User: What surface does this minibinder cover on its target, a polymerase nucleotidyl transferase domain-containing protein from Lachnospiraceae?

Target: MCTKSELKIVLQEVENASKQLYGDKLNKIILYGSYARGDNTEESDIDIMIILDGDIDDVKKMRSLTAEMASNISIEQEVFLSIVLRDKKHFEDSLDFLPFYQNIEREGITVYG

Starting binder: NKILEKVKERVKKDYEELKSLMKEMTPEMMKEFEKLAGGEEKAREMREKIQEAKKLLTKIEKMSDKEYLTEGHEILDELQDLKEYLSIVIALQ

Computed backbone of the complex, before any changes:
């Protein structure tokens, strides 16, 4: 499904769309999952975490638009793109307890920020 | 449709995980969390999250293929958010 060239295109599209959508609130974009580990297959999803400055209310406001962005890029690039949108405080607090976040901290690749 | 199949597969996986976490939440654990969390505000928040989870699980059970395509990405983010919340509640037990 997705070559290294295709991954690079998807990541650039995510970064460009995210800058436009979130503006100054955009803190970080992280690639995680199999593409970050390098054990991906042709059928692997592209997994992205977007971290915003601001609070939970800012994240809630942007959830539908972020989902629309993920859907549009998935269709255009013919690959399933998964985006998790979080505020910075939630990410930092979750590192103490949640393997999901600990794995991202350990294995994730910073795309922006 | 490959995107539809992927969305359905991902939603089903997360649905089952959230359902499993909900089963771990006994009334006794909820009362202990209320006591440990330090008050009515945290207890109210937990009850609201549980209700959100129940509503989301029910919604997923009724989703059409069209809804998977149009709402699936948002539902996956909501599923992850609720799984995270419940995982923390369970871990504090």
């Amino acid at each position: 499904m997705c070559t290294k060239s295709e991954l690079k295109i998807v990541l650039q599209e995510v970064e460009n769309a995210s800058k436009q959508l979130y503006g100054d609130k955009l803190n970080k974009i992280i690639l995680y999952g199999s593409y970050a580990r390098g054990d991906n297959t042709e059928e692997s999803d592209i997994d992205i975490m977007i971290i915003l400055d601001g609070d939970i209310d800012d994240v809630k406001k942007m959830r539908s638009l972020t989902a629309e962005m993920a859907s549009n890029i998935s269709i255009e690039q013919e690959v399933f793109l998964s985006i998790v949108l979080r505020d910075k405080k939630h990410f930092e607090d979750s590192l103490d307890f949640l393997p999901f976040y600990q794995n991202i901290e350990r294995e994730g690749i910073t795309v922006y920020g | 449709n490959k995107i539809l199949e992927k969305v359905k597969e991902r939603v089903k996986k997360d649905y089952e995980e959230l359902k499993s976490l909900m089963k771990e939440m006994t009334p006794e654990m909820m009362k202990e969390f209320e006591k440990l969390a330090g008050g009515e505000e945290k207890a109210r928040e937990m009850r609201e999250k549980i209700q959100e989870a129940k509503k989301l699980l029910t919604k997923i059970e009724k989703m059409s293929d069209k809804e998977y395509l149009t709402e699936g990405h948002e539902i996956l983010d909501e599923l992850q958010d609720l799984k995270e919340y419940l995982s923390i509640v369970i871990a504090l037990q």

Model: It covers target strands bearing Phe80 and Arg86, the helix carrying Arg63 and Ser64, an acidic patch at Asp45 and Asp47, and a largely aromatic region from His90 to Tyr101. Binder helices 1 and 4 make the contacts. The structures and effects on binding are all computed, not measured, and may be mistaken.

User: The first trial is V7I, in helix 1, where the binder's Val7 rests against target Phe80. What happens?

Model: The prediction is essentially unchanged, so valine stays. Isoleucine meets the same ring, apparently gaining nothing from its extra carbon.

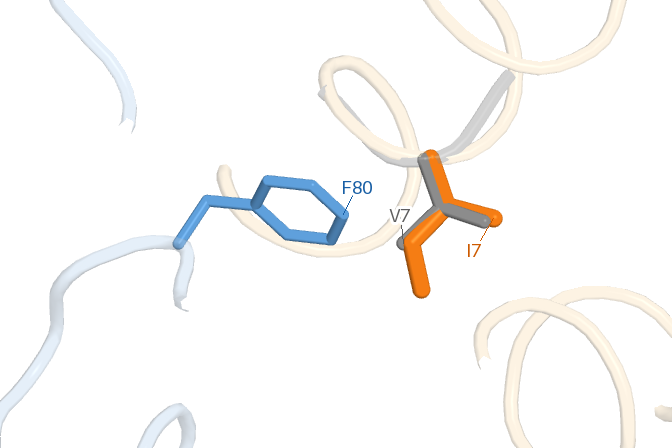
V7I beside target Phe80, with the old side chain gray, the new one orange and target residues blue. Each close-up shows one of several predicted models, with close polar atoms joined by dashes; only those that persist from model to model count as bonds in the text.

User: What about E74G+L76K+E84K, in helix 4? Binder Glu74 hydrogen-bonds to target Ser64, and Leu76 touches target Phe80. Glu84 forms a salt bridge with target Arg86, hydrogen-bonds to His90 and Tyr101, and lies against Leu98.

Model: This is expected to hurt badly and is dropped. The binder can no longer be placed reliably. Glycine may loosen the helix, while the lysines bring positive charge to a greasy contact and to target Arg86, but their effects can't be separated here.

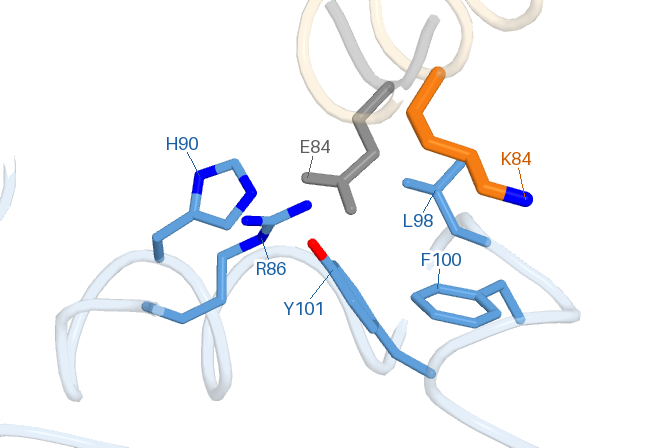
E84K with target Arg86, His90, Leu98, Phe100 and Tyr101.

User: And K2R? The binder's Lys2, in helix 1, only grazes target Met1.

Model: It comes out neutral and isn't kept. Arginine forms a salt bridge with target Glu43 and a hydrogen bond to the backbone of Glu42, but such peripheral bonds may offer little over contact with water.

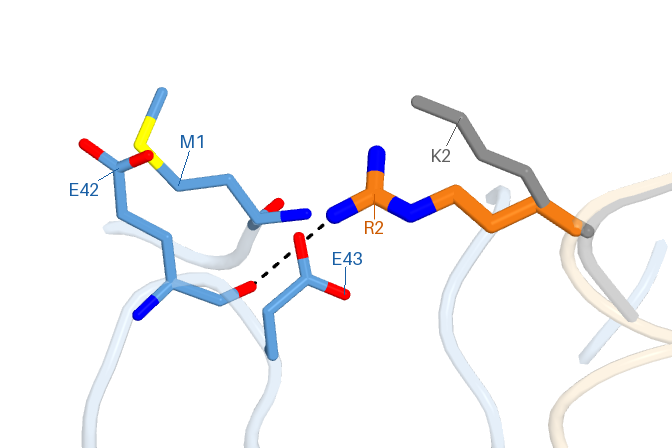
K2R with target Met1, Glu42 and Glu43.

User: How does L76V+E78D+E84Q fare? In helix 4, binder Leu76 touches target Phe80, Glu78 brushes target Arg63, and Glu84 bonds to target Arg86, His90 and Tyr101.

Model: It is computed to be unfavorable and is set aside. Valine still reaches target Phe80 and aspartate pairs with Arg63, but glutamine gives up glutamate's bonds and rests on target Phe100. The lost charge is a plausible cause, though helix 1 contacts shift too.

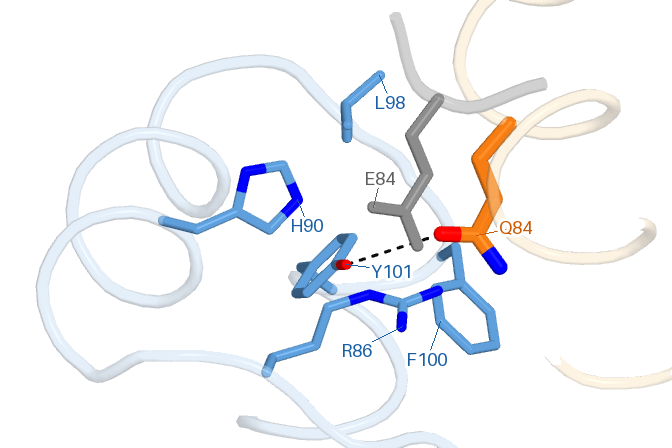
E84Q with target Arg86, His90, Leu98, Phe100 and Tyr101.

User: Next is R10M+E74D+D77P. Binder Arg10, in helix 1, pairs with target Asp45 and Asp47 and contacts Ser82 and Phe80. In helix 4, Glu74 bonds to target Ser64, and Asp77 pairs with target Arg63 and Arg86.

Model: The combination is expected to hurt greatly and is discarded. No dependable arrangement of the complex emerges. Methionine and proline can't form salt bridges, and proline tends to break helices, though no single substitution can be blamed.

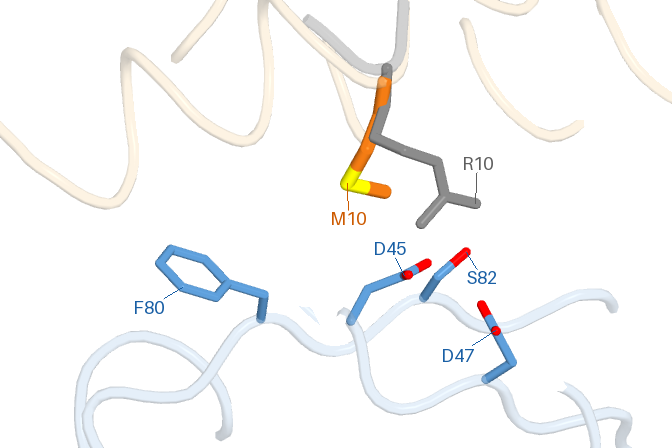
R10M with target Asp45, Asp47, Phe80 and Ser82.

User: What of R10Y+E74A+E84D? These replace the binder's partners for target Asp45 and Asp47, Ser64, and Arg86, respectively.

Model: The predicted effect is negligible, and the working design stands. Tyrosine hydrogen-bonds to target Asp45 and leans on Phe80, alanine skims Arg63 and Ala67, and aspartate preserves the bonds to Arg86, His90 and Tyr101. A shorter acid seems adequate there. New bonds elsewhere, including binder Glu52 to target Lys60, may offset the losses.

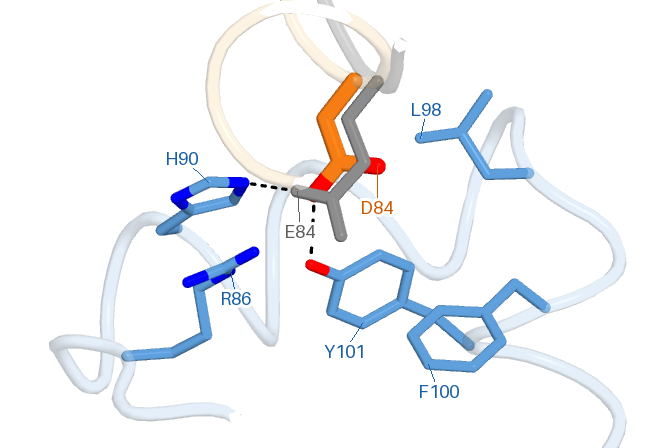
E84D with target Arg86, His90, Leu98, Phe100 and Tyr101.

User: How about K6G+D81E? Binder Lys6, in helix 1, pairs with target Asp45, bonds to the Glu43 backbone and touches Phe80. Asp81, in helix 4, sits just within reach of target Arg63 and Arg86.

Model: The pair is expected to hurt, so it is left out. Glutamate gains a salt bridge to target Arg63, but glycine retains only a faint contact with Phe80. Losing the lysine's bonds and helical preference may outweigh that gain.

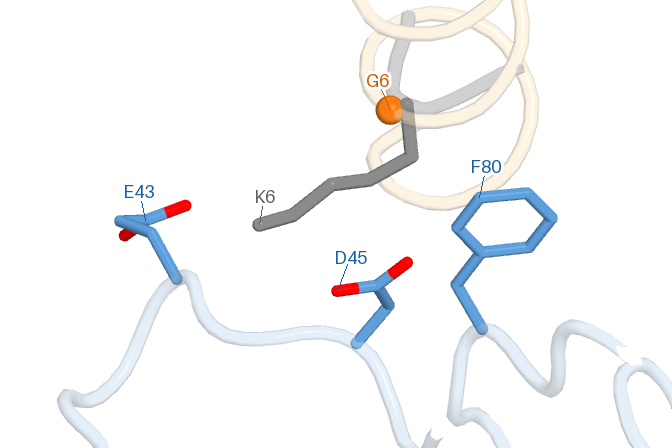
K6G with target Glu43, Asp45 and Phe80.

User: And E9K+E24Y+H73L? Binder Glu9 and Glu24, in helix 1, have no lasting target partners. His73, in helix 4, nestles among target Ala67, Ala70, Ser71 and Phe80, hydrogen-bonding to Ser74 and the Leu81 backbone.

Model: This set is computed to be unfavorable and isn't adopted. Leucine occupies the same hollow without the hydrogen bonds, and the other new residues stay off the target. Leucine may fit less well than a flat ring, but binder Lys6 also loses its bridge to target Asp45, so the cause is uncertain.

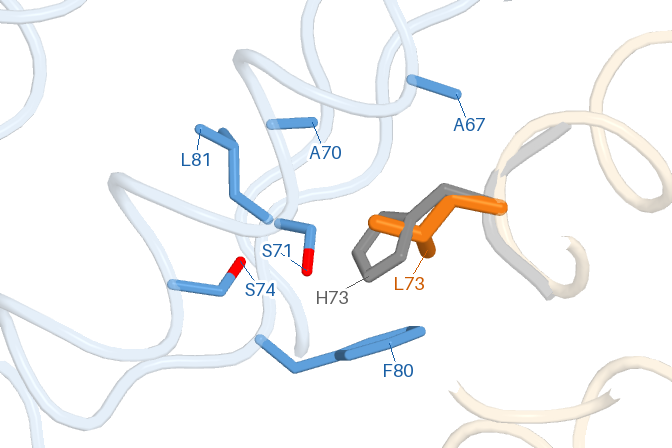
H73L with target Ala67, Ala70, Ser71, Ser74, Phe80 and Leu81.

User: What does E84W do alone, replacing the binder acid that bonds to target Arg86, His90 and Tyr101?

Model: It is expected to hurt severely, and glutamate remains. Tryptophan hydrogen-bonds to target His90 and Ser94 and lies against Tyr101, but the Arg86 salt bridge is gone. Aromatic bulk appears a poor replacement for negative charge here.

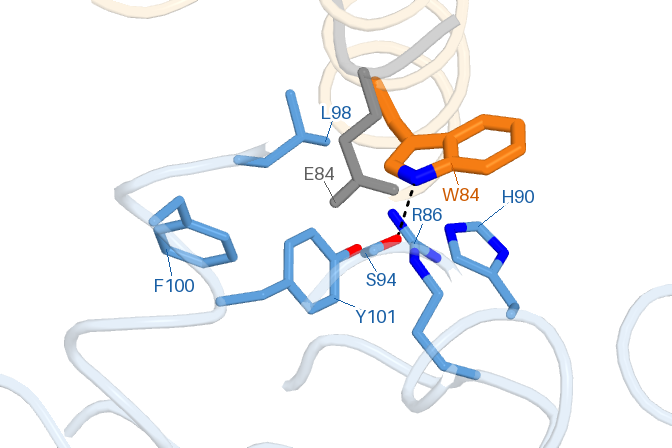
E84W with target Arg86, His90, Ser94, Leu98, Phe100 and Tyr101.

User: What about V7L, at the binder valine resting on target Phe80?

Model: This substitution is expected to help and enters the working design. Leucine touches the same ring, while binder Asp77 gains a bond to the target's Leu85 backbone and His73 loses its bond to target Ser74. Since isoleucine made no difference, leucine's shape or stronger helical preference probably matters more than size.

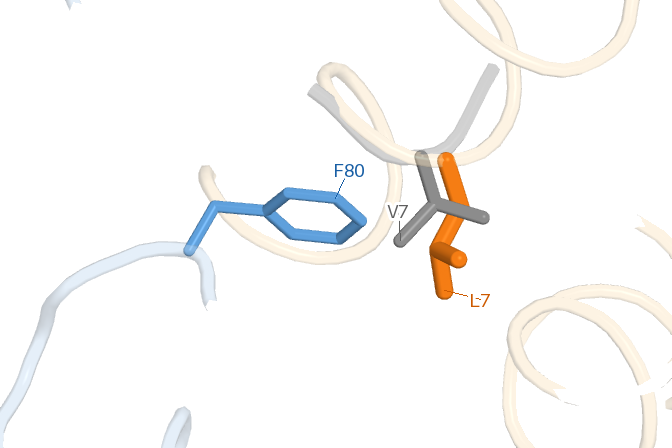
V7L beside target Phe80.

User: Now Q80W+E84L, in helix 4. Binder Gln80 lies against target Phe100, and Glu84 bonds to target Arg86, His90 and Tyr101.

Model: These are computed to be strongly unfavorable and are dropped. The model finds no trustworthy placement for the binder. Leucine can't make the acid's bonds and tryptophan may crowd the site; either could contribute.

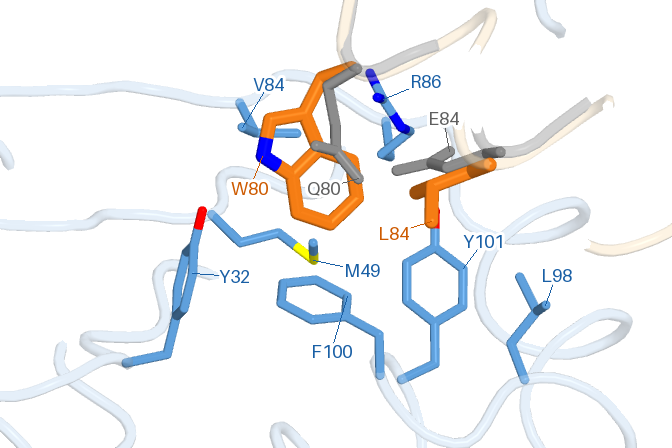
Q80W+E84L with target Tyr32, Met49, Val84, Arg86, Leu98, Phe100 and Tyr101.

User: How does Y85H+L92M do, also in helix 4? Binder Tyr85 has no consistent target contact, and Leu92 sits against target Phe97.

Model: Together they are computed to be favorable, and both join the working design. Histidine only brushes target His90, methionine lightly meets Phe97, and binder Asp77 now touches target Val84. These modest contacts don't clearly explain the gain.

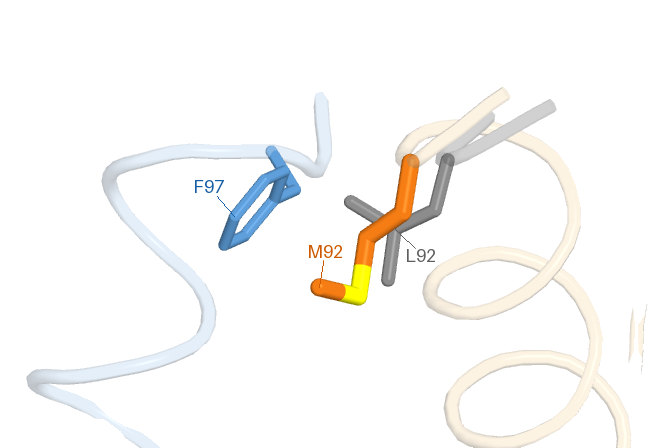
L92M beside target Phe97.

User: And E84K by itself, in place of the binder glutamate paired with target Arg86?

Model: On its own it is expected to hurt greatly, so it isn't retained. The binder's position becomes uncertain. Lysine probably repels target Arg86, and it can't accept hydrogen bonds as an acid does. This fits the earlier pattern, where only the aspartate variant held level.

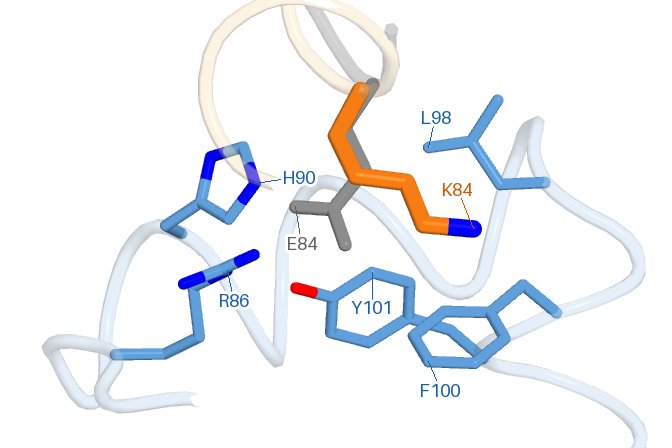
E84K, laid onto the earlier design's pose, with target Arg86, His90, Leu98, Phe100 and Tyr101.

User: What happens with R10Q+D81Q+M92F? Binder Arg10 pairs with target Asp45 and Asp47, Asp81 grazes target Arg63 and Arg86, and Met92 skims target Phe97.

Model: The result is computed to be highly unfavorable, and none is kept. Binder Gln10 hydrogen-bonds to target Asp45, Gln81 bonds to target Arg63, and Phe92 meets target Phe97, but helix 4 loses contacts with target Ser64, Phe80 and Phe100. Removing complementary charges may unsettle the interface, although the tyrosine variant managed without binder Arg10.

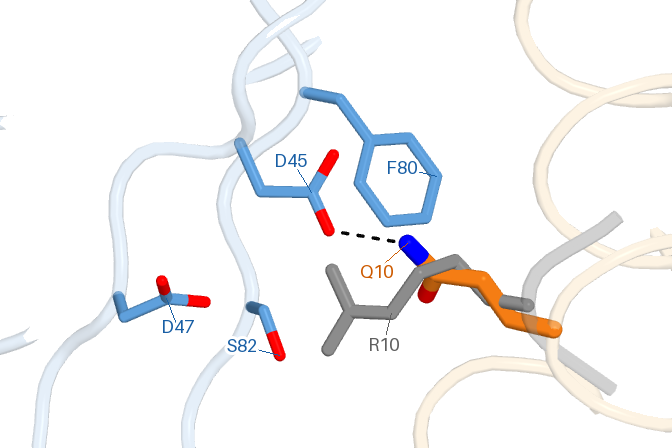
R10Q with target Asp45, Asp47, Phe80 and Ser82.

User: What of M29V+E32R+L76M? Binder Met29 and Glu32, in helix 2, don't regularly reach the target, while Leu76 touches target Phe80.

Model: The group is expected to help and becomes part of the working design. Methionine spans target Phe80 and Ser82, perhaps because its long, flexible chain follows the strand well. The helix 2 residues remain off the interface but could affect the binder's fold, so the credit can't be assigned.

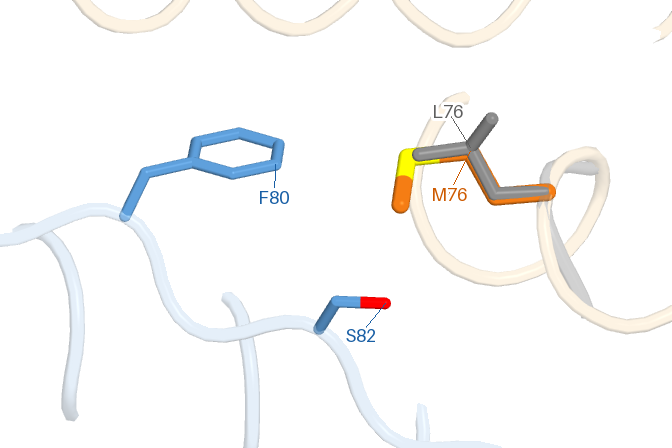
L76M with target Phe80 and Ser82.

User: And D14N+H73F+E78M? Binder Asp14, in helix 1, lacks a regular target partner. His73 fills the hollow by target Ala67 and Phe80 and bonds to the Leu81 backbone, and Glu78 brushes target Arg63.

Model: The prediction hardly moves, leaving the working design as it is. Asparagine stays clear of the target, methionine lies along target Arg63, and phenylalanine fills the hollow without the backbone bond. A ring there may matter more than that bond, though the other substitutions could mask a cost.

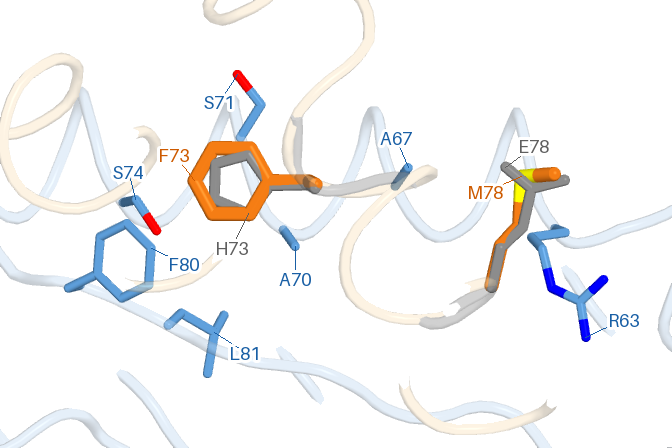
H73F+E78M with target Arg63, Ala67, Ala70, Ser71, Ser74, Phe80 and Leu81.

User: Which design is best overall?

Model: The one carrying V7L+M29V+E32R+L76M+Y85H+L92M. It is computed to be far more favorable than the start, with a confidently modelled interface.

Final binder: NKILEKLKERVKKDYEELKSLMKEMTPEVMKRFEKLAGGEEKAREMREKIQEAKKLLTKIEKMSDKEYLTEGHEIMDELQDLKEHLSIVIAMQ

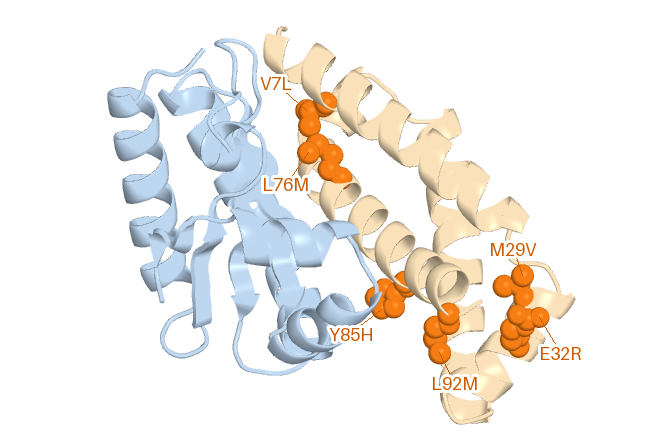
The whole final complex, with the target pale blue, the binder pale orange and side chains that differ from the start as orange spheres.

User: So what does this target want from a binder?

Model: Most clearly, the predictions favor an acid at binder position 84, facing target Arg86, His90 and Tyr101. Lysine or tryptophan alone is expected to hurt greatly there, and the variants with glutamine or leucine also fall behind.

Around target Phe80, they favor nonpolar side chains: leucine at binder position 7 and, less certainly, methionine at 76. A ring seems to suit position 73, in the neighboring hollow. Binder Ile88 and Met92 cover target Leu98 and Phe97.

The best design also keeps complementary charges, with binder Lys6 and Arg10 at the target's acidic patch and Asp77 between target Arg63 and Arg86. These are changed only in combinations, so their individual worth is less clear. The predictions lean against glycine or proline in the contacting helices, and an added salt bridge at the rim brings no evident gain.